Interviewer: A lone tyrosine on a strand is the only aromatic residue in this site, which runs from that strand across a helix to a loop. The target is the large ribosomal subunit protein uL22 from Gammaproteobacteria.

Its sequence is: MTQTVTAKLRNYRSSAQKIRELVCLLKGRSVEKALDNLVYCQRKGAIMLKKLLESSIANAENNLGLDIDELIVSKVVVDEGATLKRFRARAKGRGTRILKRTCHVMVELKNMEEE

Our starting design, a 63-residue minibinder, is: QSELERQLQEVRAAMRALTREYYARFEANNDDFDVEEQMAFLDAEHPLVSEFFRLRREIKRLQ

Folding the sequences together gives this model.
Amino acid sequence: MTQTVTAKLRNYRSSAQKIRELVCLLKGRSVEKALDNLVYCQRKGAIMLKKLLESSIANAENNLGLDIDELIVSKVVVDEGATLKRFRARAKGRGTRILKRTCHVMVELKNMEEE
Amino acid sequence: QSELERQLQEVRAAMRALTREYYARFEANNDDFDVEEQMAFLDAEHPLVSEFFRLRREIKRLQ
Repeated sequence: MTQTVTAKLRNYRSSAQKIRELVCLLKGRSVEKALDNLVYCQRKGAIMLKKLLESSIANAENNLGLDIDELIVSKVVVDEGATLKRFRARAKGRGTRILKRTCHVMVELKNMEEE
Repeated sequence: QSELERQLQEVRAAMRALTREYYARFEANNDDFDVEEQMAFLDAEHPLVSEFFRLRREIKRLQ
């Protein structure tokens, strides 16, 4: 029986595009290999993804009793979140508008099964 | 190997404790969990999961 576990991070301060560039390091790989790939990546999004993946691994073992050695990353979904508009008041007499993109990230793990 | 397996079980128990705390808070916020709290929880889990994989790797290497 195939069981799945998800972990989500909402409103992460990054554009969805930046996080989507990292998806190939995770999707379709064992959780151990995915973690190794993320360790070698120096990007801030990879650090977040590693922590999110670690949370999903803990969820799988603690809630479903799944064997961590049999888990693979089945999906990594990145959606665009709100674009926050920041207004910075300055002593120069006018504000500066800054766009802050956010994204929502979901990681899904499943146990391996013979097909 | 026996000591490594004991250490693994201690780490697993610690992971279970943190996961139960996380789910209780996450469910209470109905998926609108504050990102800073979620990141803090992930930071707390990080060393435990790292140690868990390290111990499993060592046990497999000795087999």

How do they meet?

Designer: Every structure and outcome here is a computer prediction, with no laboratory measurement behind it. The binder uses two helices. Its second runs from the target's Leu9 and Asn11, past Lys51 and Glu54, to Ile68 and Asp69, while its first meets the target's Ala58 to Asn62. Each mutant is compared with the parent sequence, meaning the best design so far.

Interviewer: With His46Arg in the binder, would you call the result a stronger or weaker binder?

Designer: Weaker, by prediction. His46, on the second helix, hydrogen bonds to the target's Glu54. With arginine, the binder has no reliable placement, so its contacts can't be read. A long, positive side chain may sit badly near the target's Lys50 and Lys51. We keep histidine.

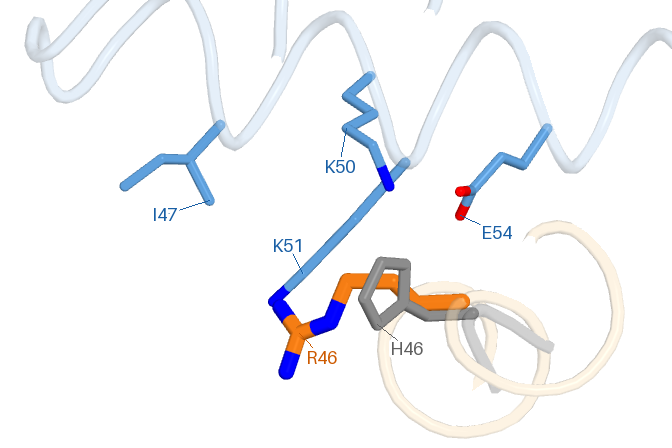
His46Arg is overlaid on the parent's pose near Lys50, Lys51 and Glu54, with the old side chain gray, the new one orange and target residues blue. Only one of the repeated predictions is pictured each time, with dashes for its possible hydrogen bonds; some don't hold up in repeat predictions, and the text doesn't count them.

Interviewer: What does Thr19Asn do to binding?

Designer: It strengthens predicted binding. Thr19, on the first helix, only grazes the target's Asn59 and Asn63, whereas asparagine hydrogen bonds to Asn59. Its amide reaches farther and can both donate and accept, which probably suits this polar patch. This mutant becomes the parent sequence.

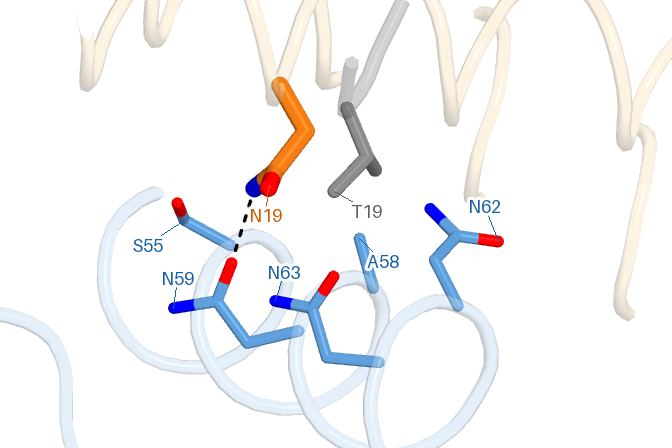
Thr19Asn is shown with the target's Ser55, Ala58, Asn59, Asn62 and Asn63.

Interviewer: Briefly: Val49His and binding?

Designer: It impairs modelled binding severely. Val49, on the second helix, rests against the target's Glu54, and the histidine mutant finds no dependable pose. I infer that a polar ring is too bulky where the helices approach closely. Valine stays.

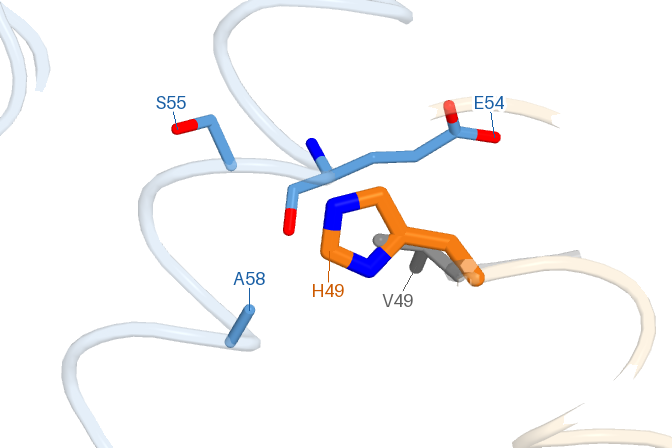
Val49His appears beside the target's Glu54, Ser55 and Ala58.

Interviewer: Say whether Met39Val raises binding.

Designer: It doesn't; it lowers predicted binding. Met39 reaches from the second helix to the target's Leu9 and that tyrosine, Tyr12. Valine makes no lasting target contact, and the binder's Asn19 also loses its bond to Asn59. Valine is hydrophobic too, so the likely problem is reach. We keep methionine.

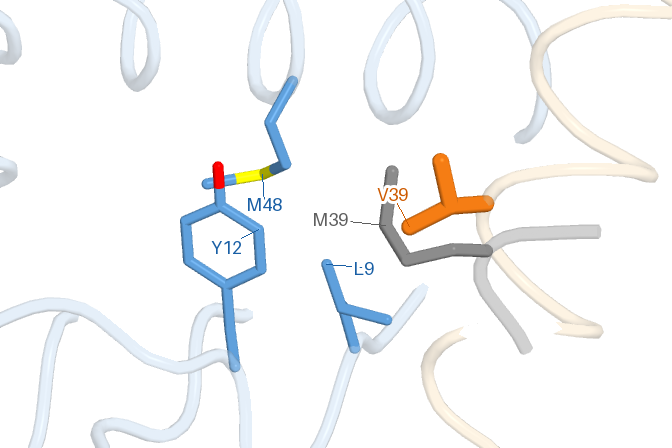
Met39Val is drawn with the target's Leu9, Tyr12 and Met48.

Interviewer: Do Arg12Ile and Phe52Asn together improve binding to the target?

Designer: No, the prediction is roughly neutral. On the first helix, Arg12's salt bridge to the target's Glu61 gives way to isoleucine brushing Asn62. On the second, Phe52 lies against the target's Glu61 and Ile68, while asparagine hydrogen bonds to Glu61. Other contacts shift, with the binder's Arg56 leaving the target's Asp67 and Ile68 and pairing with Glu61. Gains and losses may cancel, and neither swap is kept.

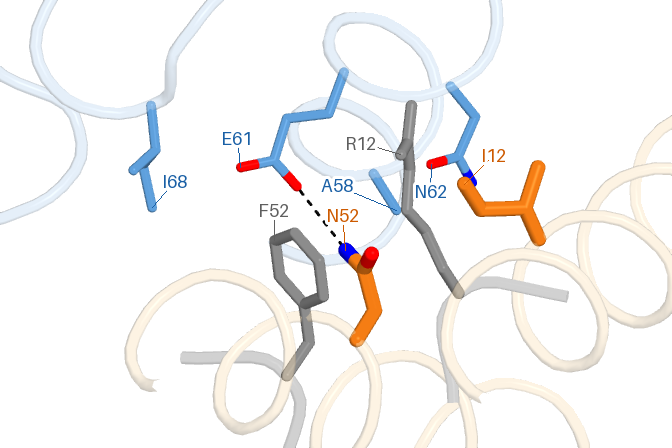
Arg12Ile and Phe52Asn are shown with the target's Ala58, Glu61, Asn62 and Ile68.

Interviewer: With Arg16Lys and Asp43Asn, would you expect a stronger or weaker binder?

Designer: Neither; it's predicted to be comparable to before. Lysine on the first helix leans on the target's Asn62, as arginine does. On the second, Asp43's salt bridge to the target's Lys51 becomes a hydrogen bond, and the binder's Phe53 gains contact with the target's Glu32. Both swaps preserve their partners, which may explain the tolerance. The parent sequence stands.

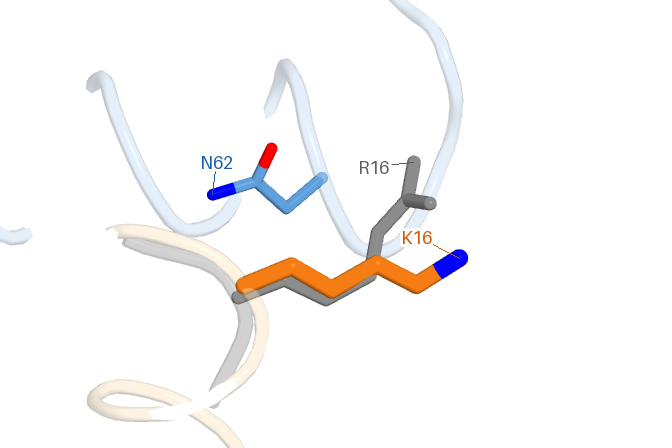
Arg16Lys is pictured beside the target's Asn62.

Interviewer: What does Asp43Pro do to binding?

Designer: It weakens predicted binding sharply. Aspartate pairs with the target's Lys51, but the proline mutant has no trustworthy placement. Since asparagine is tolerated in the previous mutant, lost charge seems an insufficient explanation. Proline lacks a backbone amide hydrogen and probably distorts the second helix. Aspartate stays.

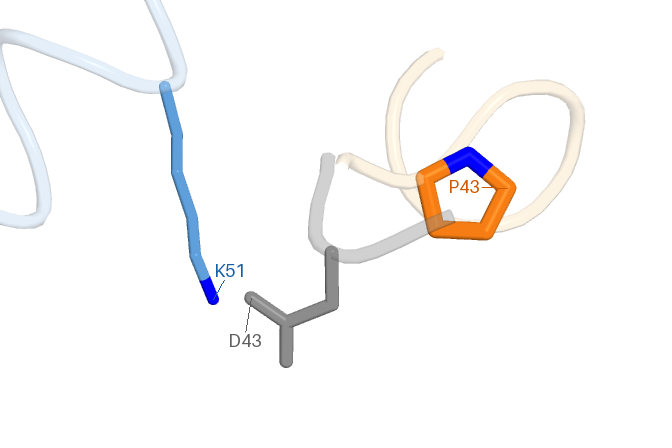
Asp43Pro is shown near the target's Lys51.

Interviewer: Briefly: Phe26Asp and binding?

Designer: It impairs binding in the model. Phe26, on the first helix, lies against the target's Arg10. Aspartate forms a salt bridge there, but the binder's Arg16 and Tyr23 lose their packing against the target's Asn62 and Asn59. An exposed charge pair apparently can't replace a broad ring that may help seat the helix. We keep phenylalanine.

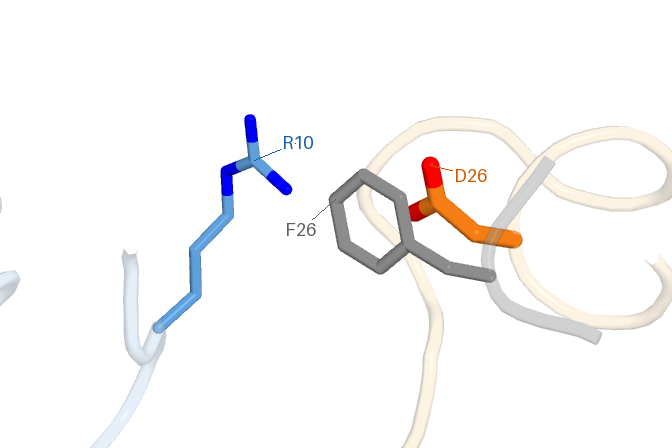
Phe26Asp is drawn next to the target's Arg10.

Interviewer: Say whether Leu42Phe with Glu45Gln raises binding.

Designer: It doesn't; predicted binding is flat. Both sit on the second helix. Leu42 touches the target's Leu9 and Lys51, and phenylalanine adds Leu52 and Ser55. Glutamine preserves Glu45's hydrogen bond and packing with the target's Ser55, which needn't involve a charge. However, the binder's Tyr22 loses its bond to the target's Lys8 backbone, perhaps offsetting the added contact. Neither swap carries forward.

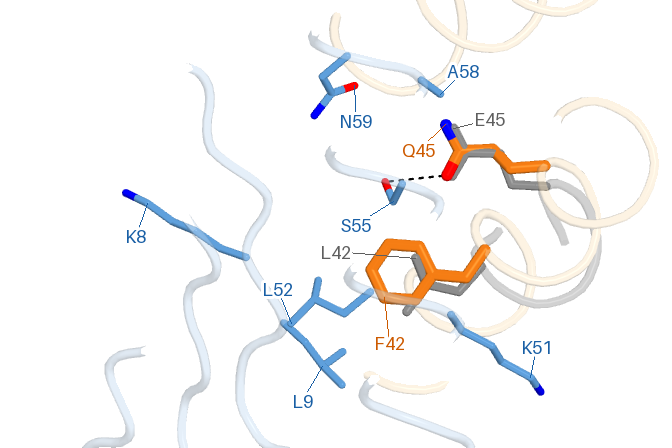
Leu42Phe and Glu45Gln appear among the target's Lys8, Leu9, Lys51, Leu52 and Ser55.

Interviewer: Does Gln38Leu improve binding to the target?

Designer: No, it makes predicted binding much worse. Gln38, on the second helix, touches the target's Leu9 and hydrogen bonds to the backbone of Arg10. With leucine, the model can't settle on a pose. Leucine's side chain cannot hydrogen bond, which suggests that satisfying the strand's backbone helps anchor the binder. Glutamine stays.

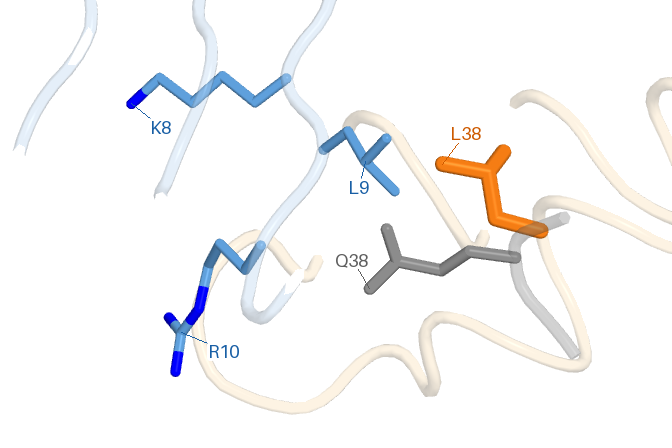
Gln38Leu is shown against the target's Lys8, Leu9 and Arg10.

Interviewer: With Ser50Glu, would you call the result stronger or weaker?

Designer: Stronger, by prediction. Ser50, on the second helix, only skims the target's Glu54. Glutamate reaches the target's Lys50 for a salt bridge, which seems to outweigh the nearby negative charge of Glu54. The first helix adjusts too: Asn19 trades its hydrogen bond to the target's Asn59 for packing, and Tyr23 moves from Asn59 to the target's Lys8, bonding to its backbone. This is the new parent sequence.

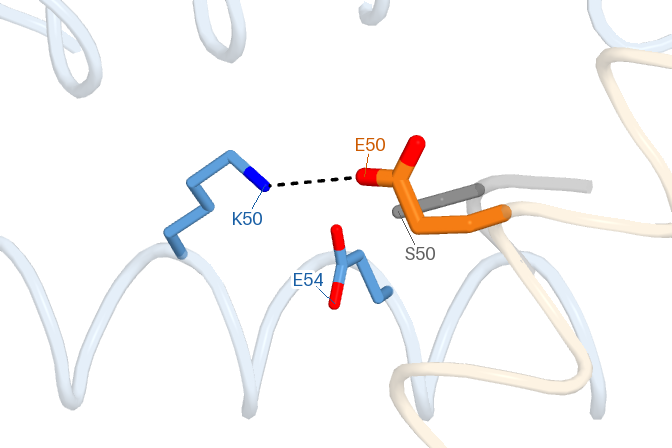
Ser50Glu is pictured with the target's Lys50 and Glu54.

Interviewer: What does Ala44Val do to binding?

Designer: It greatly weakens predicted binding. Neither residue at this second-helix position keeps contact with the target. Elsewhere, the binder's Tyr23 and Phe26 let go of the target's Lys8, while Gln38 gains its backbone and Met39 gains the target's Met48. Direct contacts don't explain so large a drop, though branched valine suits a helix less well than alanine. We keep alanine.

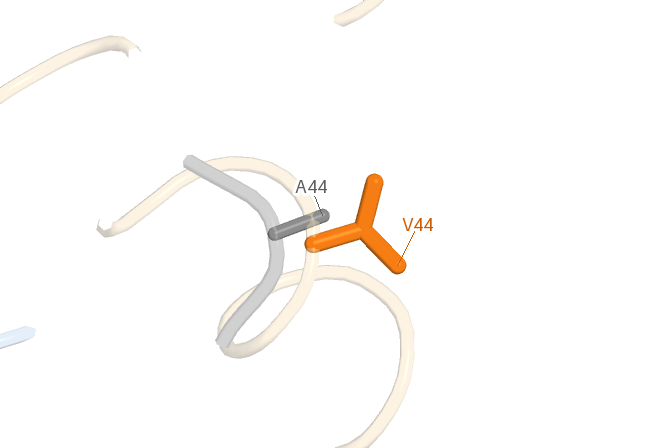
Ala44Val is shown with no target residue close enough to draw.

Interviewer: Briefly: His46Ser plus Lys60Arg, and binding?

Designer: The pair improves predicted binding. On the second helix, serine retains the hydrogen bond to the target's Glu54, and arginine retains the salt bridge to its Asp69. The binder's loop residue Asp32 also gains a salt bridge to the target's Arg10. A compact residue at 46 would fit the earlier arginine result, but neither swap can be credited alone. Both enter the parent sequence.

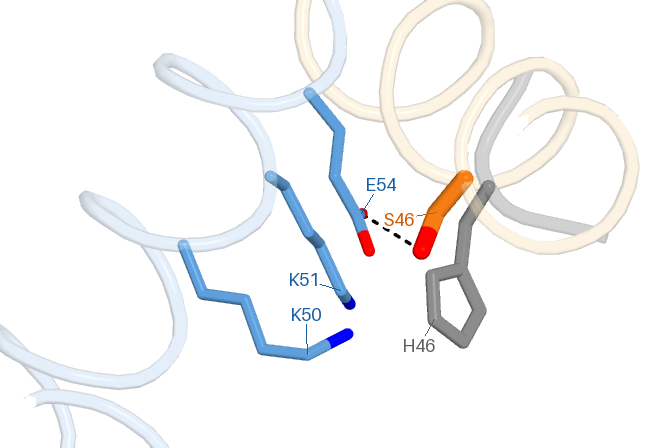
His46Ser is drawn with the target's Lys50, Lys51 and Glu54.

Interviewer: Say whether Val35Trp raises binding.

Designer: It doesn't; it lowers modelled binding. Val35, early in the second helix, touches the target's Asn11, and tryptophan extends that to Tyr12 and Arg13. But the binder's Asp31 loses the target's Lys8, and Asp32 loses Arg10 and Asn11. The large ring may push the binder's loop off the strand. Valine stays.

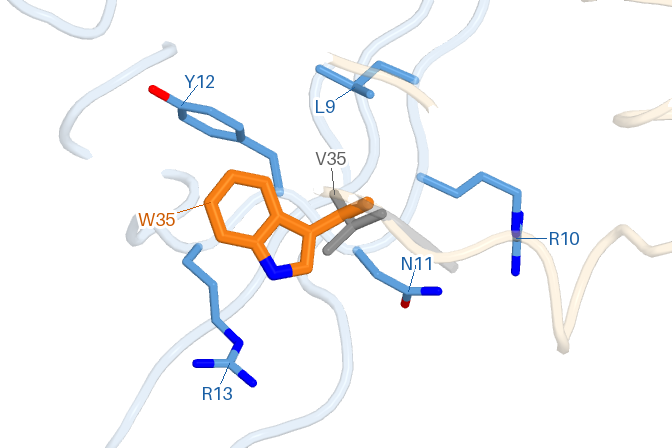
Val35Trp appears alongside the target's strand region from Leu9 to Arg13.

Interviewer: Does Tyr22Phe improve binding to the target?

Designer: No, predicted binding gets worse. Tyr22, on the first helix, hydrogen bonds to the target's Lys8 backbone. Phenylalanine lacks the hydroxyl and only brushes the target's Lys8 and Ser55. The binder's Asp31 and Asp32 again lose their links to the strand, so the hydroxyl may help hold that region in place. We keep tyrosine.

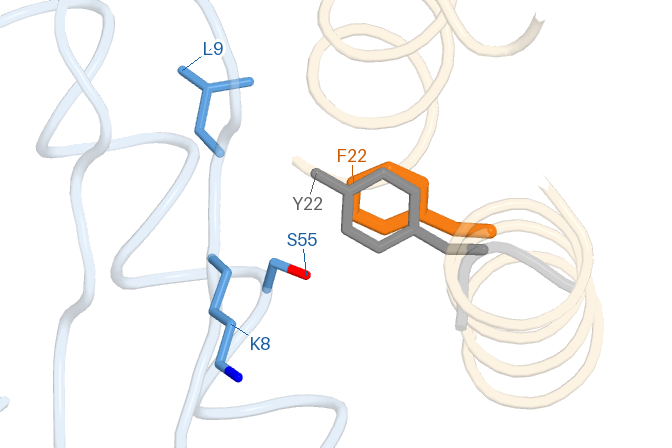
Tyr22Phe is shown near the target's Lys8, Leu9 and Ser55.

Interviewer: With Phe53Leu, would you expect a stronger or weaker binder?

Designer: Stronger, according to the model. Phe53, on the second helix, sits against the target's Ile57 and Ile68. Leucine keeps only Ile57, but the binder's Val49 now reaches Ile57 too. The smaller hydrophobic side chain may let the helices settle more snugly. We keep this swap.

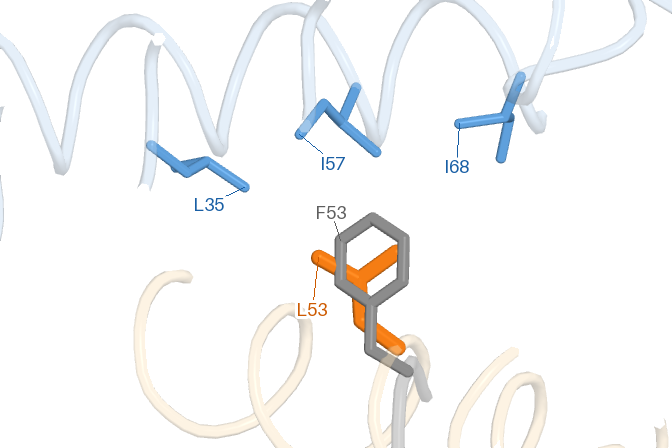
Phe53Leu is pictured with the target's Leu35, Ile57 and Ile68.

Interviewer: Which design comes out best overall?

Designer: That last mutant, which carries Thr19Asn, His46Ser, Ser50Glu, Phe53Leu and Lys60Arg. It is predicted to bind far better than the starting design, and its interface is modelled with confidence.

Its sequence is: QSELERQLQEVRAAMRALNREYYARFEANNDDFDVEEQMAFLDAESPLVEEFLRLRREIRRLQ

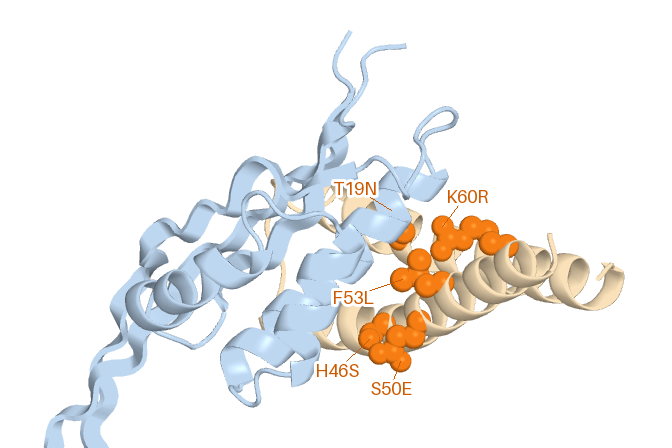
The final complex shows the target in pale blue and the binder in pale orange, with side chains that differ from the start as orange spheres.

Interviewer: So what does this target want from a binder?

Designer: Along the target's strand, the predictions favor hydrogen bonds to the backbone, from the binder's Tyr22 and Gln38. They also favor an aromatic ring at binder position 26 against Lys8 and Arg10, and a long hydrophobic side chain at 39 reaching Leu9 and Tyr12. The binder's Asp31 and Asp32 add salt bridges there.

Along the target's helix, they favor asparagine at binder position 19, modest hydrophobic residues at 49 and 53 against Ile57, and glutamate at 50 for Lys50. Serine at 46 for Glu54 and arginine at 60 for the loop's Asp69 are supported only as a pair. Binder positions 12, 16, 42, 45 and 52 look more forgiving, though that also rests on paired swaps.

They disfavor extra bulk at binder positions 35, 46 and 49, proline at 43, valine at 39 or 44, aspartate at 26, and removing the polar groups that reach the strand's backbone. A new contact is favored only if the rest of the interface stays well seated.